The target was the Phage ABA sandwich domain-containing protein from Paenibacillaceae.

Target sequence: MSFEKKFTLNVDSAKKVVSWRVSDDLSVEDSKKAKDMILNAVSKFNNGEVNLLIDNRGMMVNGKPIVFKPEVNEIWEQTQKEIFPKLAKCAVLCCSVIMKMQMDRIARSSGISEVQKSFWNDDPQVMKKEAYDFLGITSNALVDSVTV

Starting minibinder sequence: HFLPGMSLSDFIRALRRDLRDDLRRVLSNSNATPEQRRQITRVFREFEALIEEFEESGSSDARRVQRQLADDYKDFLAFRAQFD

The predicted pose of the binder on its target:
């Protein structure tokens, strides 16, 4: 699967939202590429200015969760650390209850649970609306383009 | 630290056994509605799928995988406690 089918990023400059979707496992090379794209996208905003909308709804294939290798997770951890000064709020759309639990644990242990929230619901439209309400938006080109 | 004599395979085997026993206990002792039973069974299946994916991923760092699964199991137990 090509990188463009695994990772998609969108910038809404007017609403100050950077959003991305992960749809498959990422290699180390894929993750470095995604990191560069994310850093470039957020670099255009002042500190504390950008909202993130992360679409992980596709991180489940044939009922099996996608699990990144440790080396890939390290790249994502470094990316999060580098973009944190730019963040206002971060909403994560989860593919499962288990992913939501994992993301909630990470937010609590990192001390960022007031800024970052994870969303999951049996009704995909409910979890999307909850995430949009948290960010103060009514639409997003990337998230709205995908039926889950 | 990693416990003496416990491999990742042994840890996963024990975890799967505990998970199956836990599901049996909850479903036999719960006054859960049919909807709640469906919900908890789905989450159990999702956690088993997570375990399988870790096992199949071929990670070279068994300690990291074991730590991650232990953390995920702890979160799962907190979720399951809603049905006690």
């Amino acid at each position: 699967m090509s990188f463009e089918k695994k990772f998609t990023l969108n910038v809404d400059s007017a609403k100050k939202v950077v959003s991305w979707r992960v749809s498959d496992d990422l290699s180390v090379e894929d993750s470095k590429k995604a990191k560069d794209m994310i850093l470039n996208a957020v670099s255009k905003f002042n500190n504390g200015e950008v909202n993130l909308l992360i679409d992980n709804r596709g991180m489940m294939v044939n009922g099996k969760p996608i699990v990144f290798k440790p080396e890939v997770n390290e790249i994502w951890e470094q990316t999060q650390k580098e973009i944190f000064p730019k963040l206002a709020k971060c909403a994560v759309l989860c593919c499962s209850v288990i992913m939501k639990m994992q993301m909630d644990r990470i937010a609590r242990s990192s001390g960022i649970s007031e800024v970052q929230k994870s969303f999951w619901n049996d009704d995909p439209q409910v979890m999307k609306k909850e995430a949009y309400d948290f960010l103060g938006i009514t639409s997003n080109a990337l998230v709205d383009s995908v039926t889950v | 630290h990693f416990l003496p004599g416990m491999s990742l395979s042994d840890f996963i085997r024990a975890l799967r056994r505990d998970l199956r026993d836990d599901l049996r206990r909850v479903l036999s002792n719960s006054n859960a509605t049919p909807e709640q039973r469906r919900q908890i069974t789905r989450v159990f299946r999702e956690f088993e799928a997570l375990i399988e994916e870790f096992e199949e991923s071929g990670s070279s760092d068994a300690r990291r995988v074991q730590r991650q699964l232990a953390d995920d199991y702890k979160d799962f137990l907190a979720f399951r406690a809603q049905f006690d």

All structures and changes in binding described here were predicted by computation, and none was checked by experiment.

## Round 1: D71E

The substitution D71E, in helix 3 of the binder, was predicted to diminish binding relative to the starting design. D71 had rested against target R105, but the variant could not be placed reliably on the target. Glutamate keeps the negative charge and adds a methylene group, which suggests that side-chain length mattered here. The starting design remained the current lead.

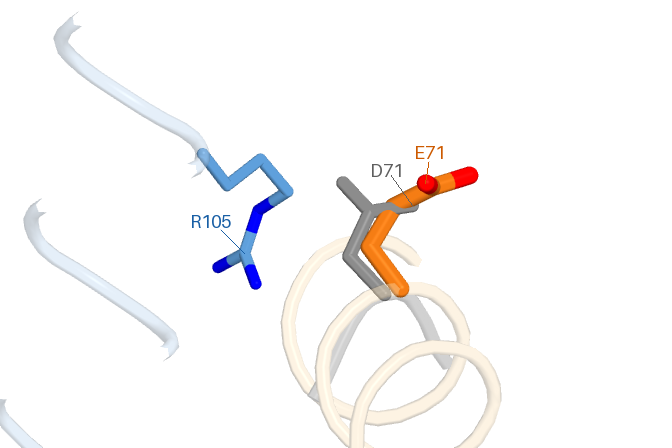
D71E beside target R105, with the old side chain in gray, the new one in orange and the target in blue. Dashes in these pictures mark polar contacts in a single prediction; some don't hold up in repeat predictions, and the text doesn't count them.

## Round 2: E53Q/Q68F/F79Y

E53Q/Q68F/F79Y came out far behind in the prediction and was discarded. In the current lead, E53 of helix 2 lay against target P65 and V67. On helix 3, Q68 grazed target Q102 and R105, and F79 leaned on target M101. The substitutions removed a charge, put a ring near polar side chains and added a hydroxyl to a nonpolar contact. With no dependable model of the complex, none could be singled out.

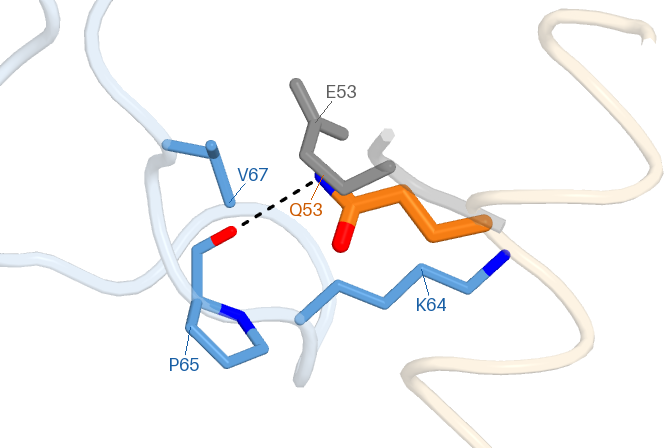
E53Q with target K64, P65 and V67.

## Round 3: A49I

A49I, in helix 2, was expected to reduce affinity and was not kept. The alanine had only brushed G63 and P65 in a target loop. A bulkier, β-branched residue may have fitted poorly there, although the variant's placement was too uncertain to show this.

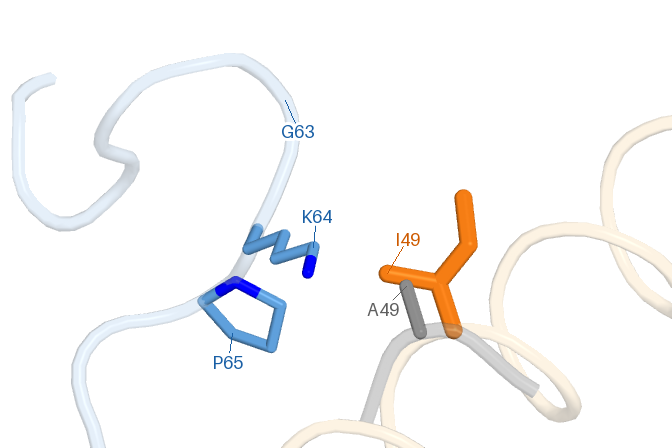
A49I next to target G63, K64 and P65.

## Round 4: E46V/E53N/D61E/D71L

The combination E46V/E53N/D61E/D71L was predicted to be very damaging. Binder E46 had lightly touched target S96, V97 and I98, and the binder's loop residue D61 had skimmed target P70. Firmer contacts came from E53, on target P65 and V67, and D71, on target R105. Leucine cannot complement an arginine's charge as aspartate can, but no trustworthy pose emerged to test that explanation. The current lead stood.

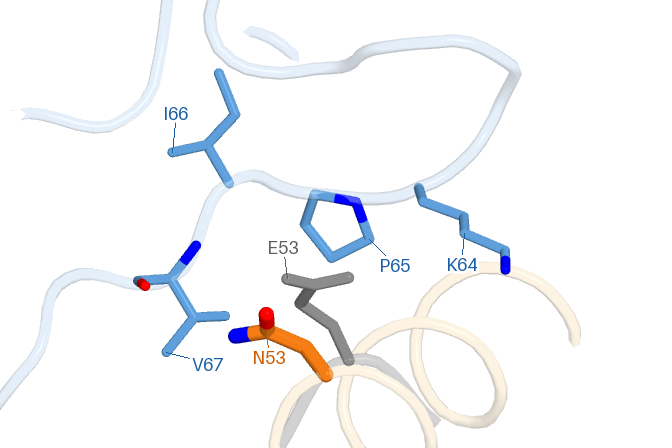
E53N near target K64, P65, I66 and V67, with the variant laid onto the earlier design's pose.

## Round 5: R42Y/L50Y/R64E/D75N

R42Y/L50Y/R64E/D75N fell behind the current lead in the prediction and was set aside. Binder R42, R64 and D75 had formed salt bridges with target D122, E74 and R105, respectively, while L50 sat against target P65. The substitutions neutralized or reversed those binder charges and enlarged the leucine to an aromatic residue. Any of these could have contributed, and the new contacts could not be established.

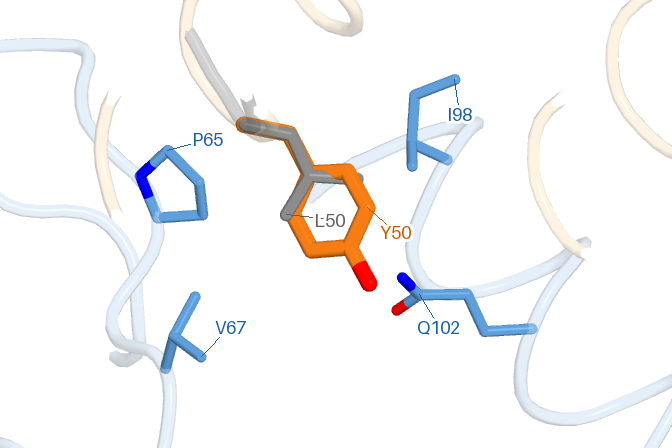
L50Y superimposed on the earlier design's pose, among target P65, V67, I98 and Q102.

## Round 6: F79W

F79W, in helix 3, was predicted to boost binding greatly. Like the phenylalanine, the tryptophan packed against target M101, while elsewhere binder R42 lost its contact with target W120. The broader indole ring may have covered the flexible, nonpolar methionine more fully, although the contacts alone did not explain so large a gain. This variant became the current lead.

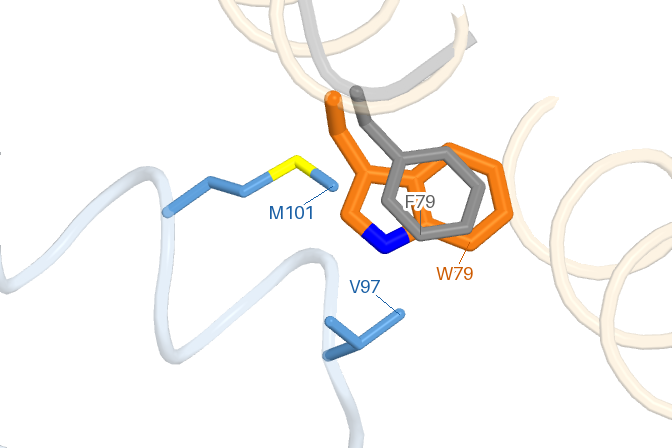
F79W with target V97 and M101.

## Round 7: A49K/E53N/D75G

With A49K/E53N/D75G, the modelled interface deteriorated sharply. Binder K49 met target K64, bringing like charges together, and N53 preserved the contact with target V67. G75 gave up the aspartate's salt bridge to target R105 and most of its packing against M101. Charge repulsion and glycine's tendency to destabilize helices were both plausible causes. None of the substitutions was kept.

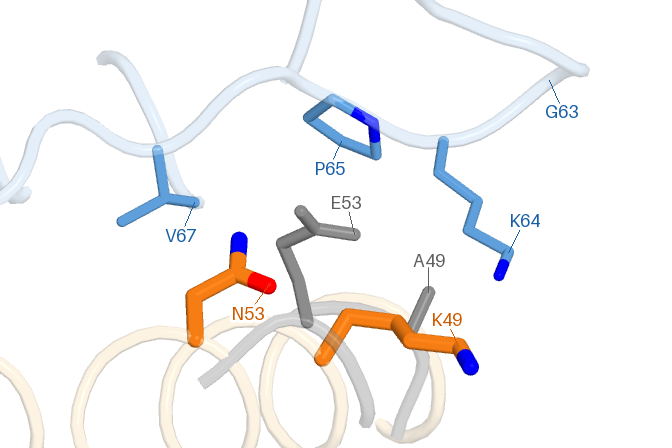
E53N and A49K along target G63, K64, P65 and V67.

## Round 8: E52R

The helix 2 charge reversal E52R was predicted to be tolerated, leaving binding about the same. In the current lead, E52 scarcely reached target K64, and the arginine found no lasting partner. Binder E56 lost its salt bridge to K64 as binder E53 came to rest against that lysine. Position 52 thus appeared peripheral, and the glutamate was retained.

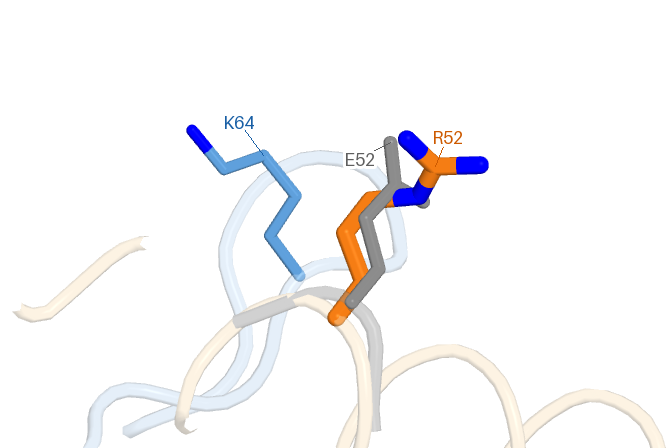
E52R and target K64.

## Round 9: R42Y/F47I/R64Y/D75E

A large reduction in affinity was expected from R42Y/F47I/R64Y/D75E, so the current lead stayed. Binder R42 had paired with target D122, F47 and R64 had lain against target I98 and P70, and D75 had engaged target M101 and R105. The variant removed two positive charges and reshaped the other two side chains. It had no reliable bound arrangement, leaving the cause unresolved.

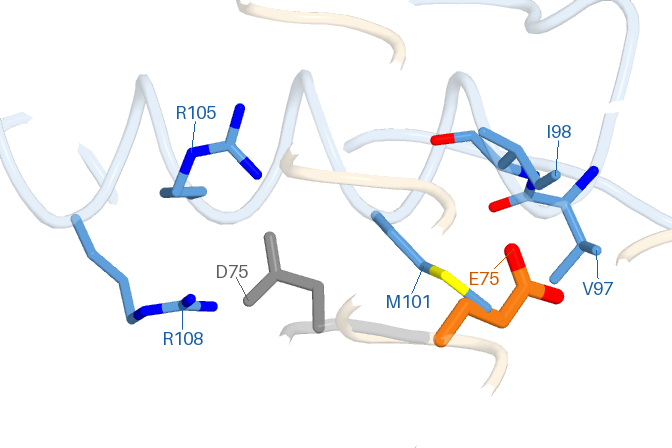
D75E overlaid on the earlier design's pose, near target M101, R105 and R108.

## Round 10: V43A/E53Q/S57H

V43A/E53Q/S57H, all in helix 2, came out ahead in the prediction. Where E53 had packed only against target V67, Q53 extended along K64, P65 and V67. H57 made glancing contact with target D25 and V67, whereas the serine had lacked a steady partner. The smaller A43 largely withdrew from target V97 and I98, while binder F76 settled onto I98 and M101 and binder R42 regained target W120.

Trimming one side chain may have let others seat better, but the credit could not be divided. E53Q had also been part of the losing set in round 2, which shows how little a combination reveals about one member. All three substitutions joined F79W in the current lead.

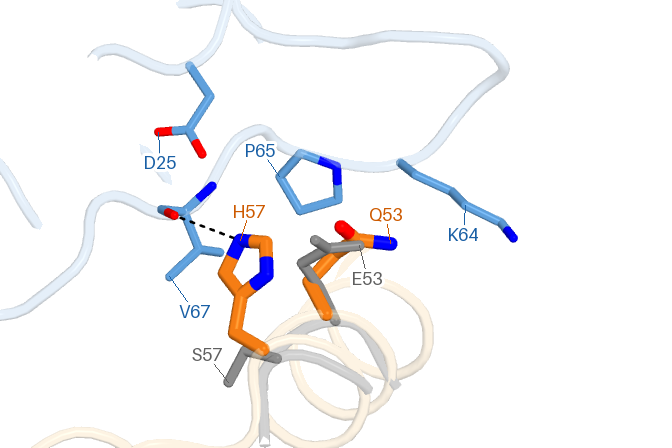
E53Q and S57H with target D25, K64, P65 and V67.

## Round 11: E35S/L50F/D75L

E35S/L50F/D75L was predicted to diminish binding severely and was dropped. Binder E35 had made no persistent contact, but L50 had rested on target P65, and D75 had combined packing against target M101 with salt bridges to R105 and R108. Extra bulk at position 50 or a hydrophobic group beside the arginines might have been responsible; the modelled complex was too uncertain to tell.

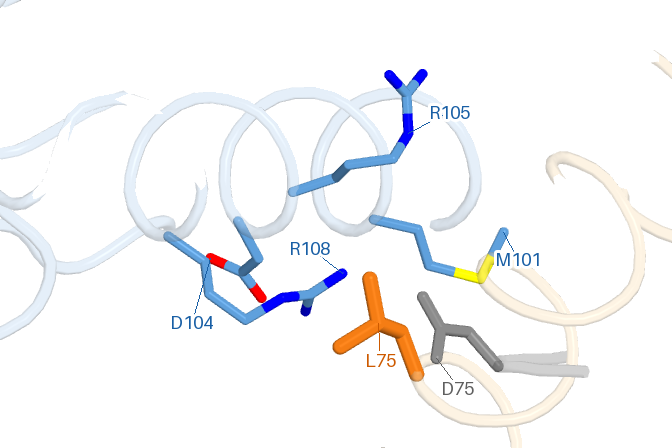
D75L among target M101, D104, R105 and R108.

## Round 12: A43M/R64G/Q68E/D71E

The prediction put A43M/R64G/Q68E/D71E far behind the current lead. Binder M43 reached target V97, I98 and M101, E68 formed a salt bridge with target R105, and E71 stayed against that arginine. However, G64 lost the contacts with target P70 and E74, binder F76 left I98 and M101, and binder R42 left target W120. The methionine may have displaced F76 from their shared patch, so that new contacts came at the price of existing ones. The set was rejected.

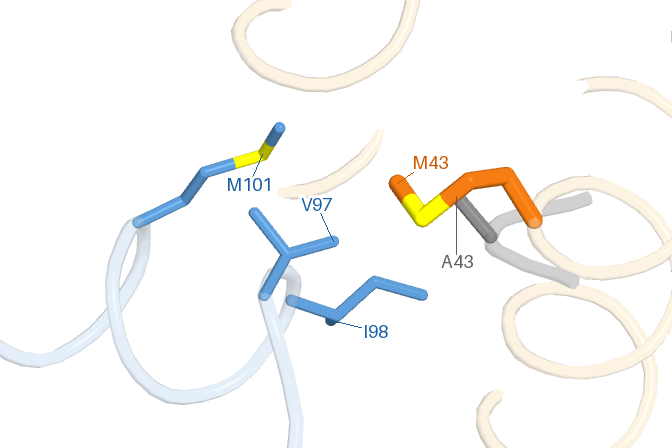
A43M with target V97, I98 and M101.

## Round 13: R42Y/E46L/R64F/F76W

R42Y/E46L/R64F/F76W was expected to reduce affinity. Replacing the binder's arginines removed salt bridges to target D122 and E74, along with packing against W120 and P70. In return, Y42 merely grazed target M60 and F64 found no stable partner. L46 kept the glutamate's contact with M60, while W76 lost target I98 and hardly reached M101. Added hydrophobic surface apparently did not make up for these losses, and the current lead was unchanged.

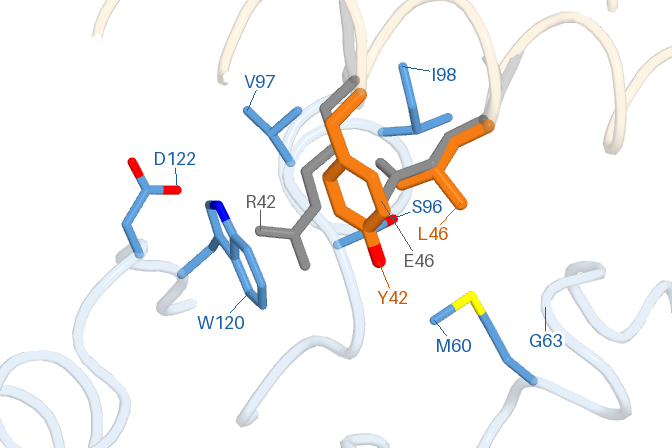
E46L and R42Y with target residues including M60, I98, W120 and D122.

## Round 14: R42Q/F54L/F76G

R42Q/F54L/F76G was predicted to be highly damaging and went no further. Binder R42 had engaged target W120 and D122, F54 had lain on target V67, and F76 had covered target I98 and M101. Glutamine cannot form a salt bridge, and glycine offers no side chain for packing. Both were possible costs, but the variant gave no credible pose in which to examine them.

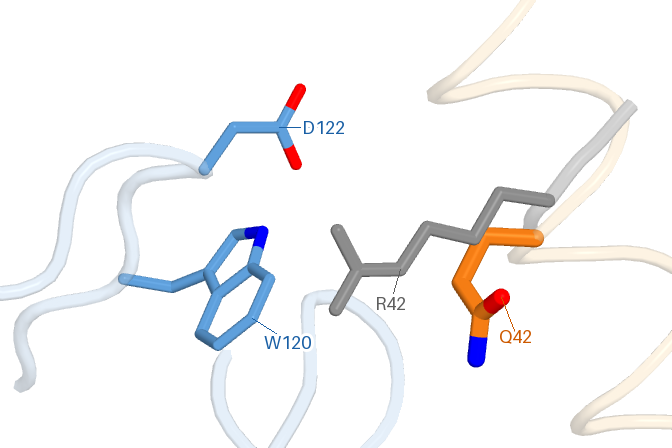
R42Q placed on the earlier design's pose, beside target W120 and D122.

## Round 15: E46D/F54N/Q68N/D75S

With E46D/F54N/Q68N/D75S, the modelled interface improved. The shorter D46 exchanged target M60 for packing against P65 and I98 and a hydrogen bond to S96. N68 lay against target R105 and hydrogen-bonded to it, where the glutamine had made only faint contact. Elsewhere, binder R45 gained a hydrogen bond to the backbone of target G63, A49 met target K64, and L50 shifted from target P65 to I98.

There were losses too. N54 barely reached target V67, and S75 kept target M101 but gave up the salt bridges to R105 and R108, so those bridges were evidently dispensable in this setting. Shorter polar side chains may have allowed a closer fit, though none was tested alone. All four were carried into the current lead.

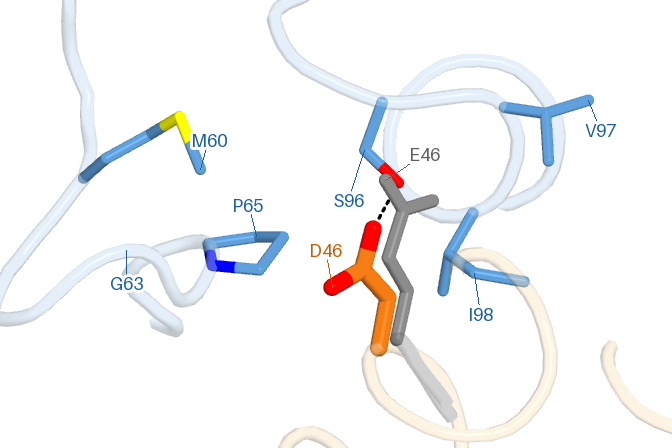
E46D with target M60, P65, S96 and I98 among the surrounding residues.

## Round 16: F47Y

F47Y, in helix 2, was predicted to diminish binding. Both rings packed against target I98, so the contacts did not account for the difference. One possibility is that the added hydroxyl sat in nonpolar surroundings without a hydrogen-bond partner. The phenylalanine was kept.

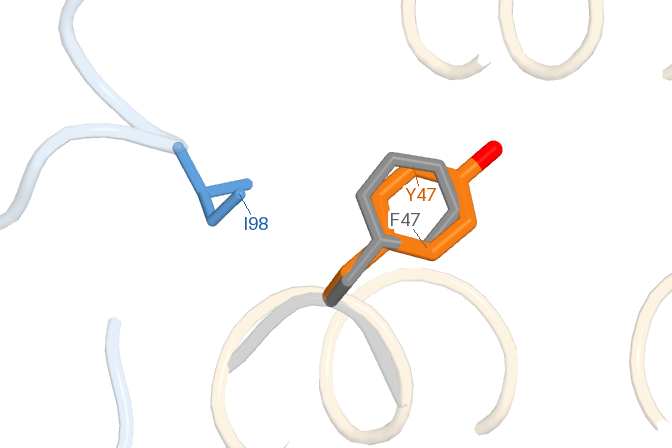
F47Y beside target I98.

## Round 17: F47M/L50I/D72M/W79L

F47M/L50I/D72M/W79L came out far behind in the prediction and was not adopted. Binder M47 stayed on target I98, but I50 moved from target I98 and Q102 to P65 and V67. M72 touched target Q102 in place of the salt bridge to R105, and L79 held target V97 while losing M101. The hydrogen bonds to target G63 and S96 also disappeared. Given round 6, removing the tryptophan probably contributed, although its share was not isolated.

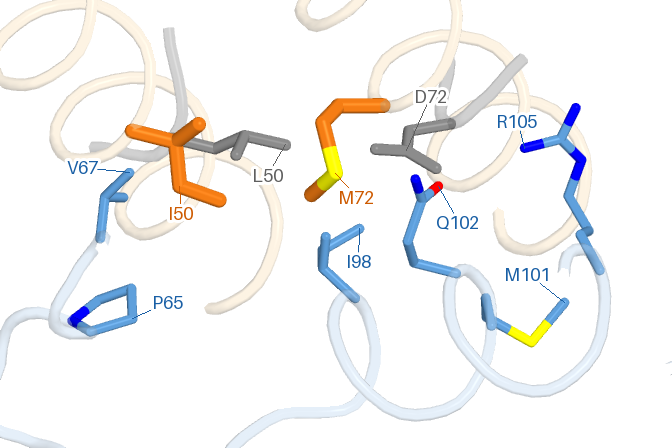
L50I and D72M with target P65, V67, I98, M101, Q102 and R105.

## The resulting design

The best design overall was that of round 15, which came out far ahead of the start in the prediction and carried V43A/E46D/E53Q/F54N/S57H/Q68N/D75S/F79W.

Final sequence: HFLPGMSLSDFIRALRRDLRDDLRRVLSNSNATPEQRRQITRAFRDFEALIEQNEEHGSSDARRVQRNLADDYKSFLAWRAQFD

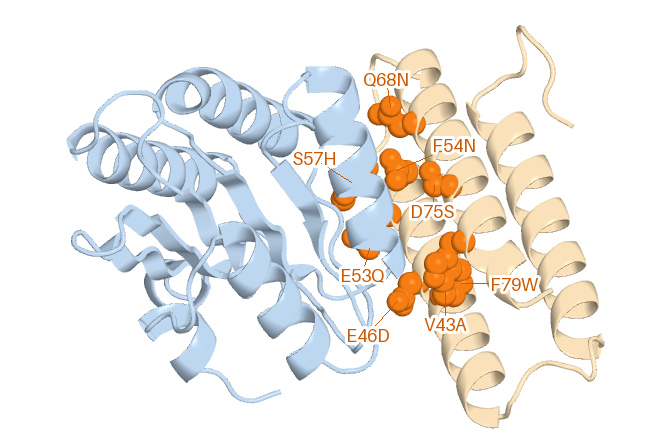
The final complex, with the target in pale blue, the binder in pale orange and the side chains that differ from the start as orange spheres.

The predictions favored a binder that covered target V97, I98 and M101 with nonpolar side chains: F47 and L50 on I98, F76 on I98 and M101, and W79 on V97 and M101. Tryptophan at position 79 was the only gain traced to a single substitution.

Around that patch they favored polar residues of suitable length. Binder D46 hydrogen-bonded to target S96, while R45, Q53 and H57 bonded to the backbone of the target loop from G63 to V67. Binder N68, D71 and D72 gathered around target R105. The binder's arginines supplied salt bridges, R38 and R42 to target D122 and R64 to target E77. Small residues served at positions 43 and 75, though that evidence came only from combinations.

The predictions argued against a longer acid at binder position 71, isoleucine at 49 and tyrosine at 47, each unfavorable alone. Less conclusively, they discouraged replacing R42, L50, R64 or F76, or putting glycine into helix 3, since every combination that did so came out behind.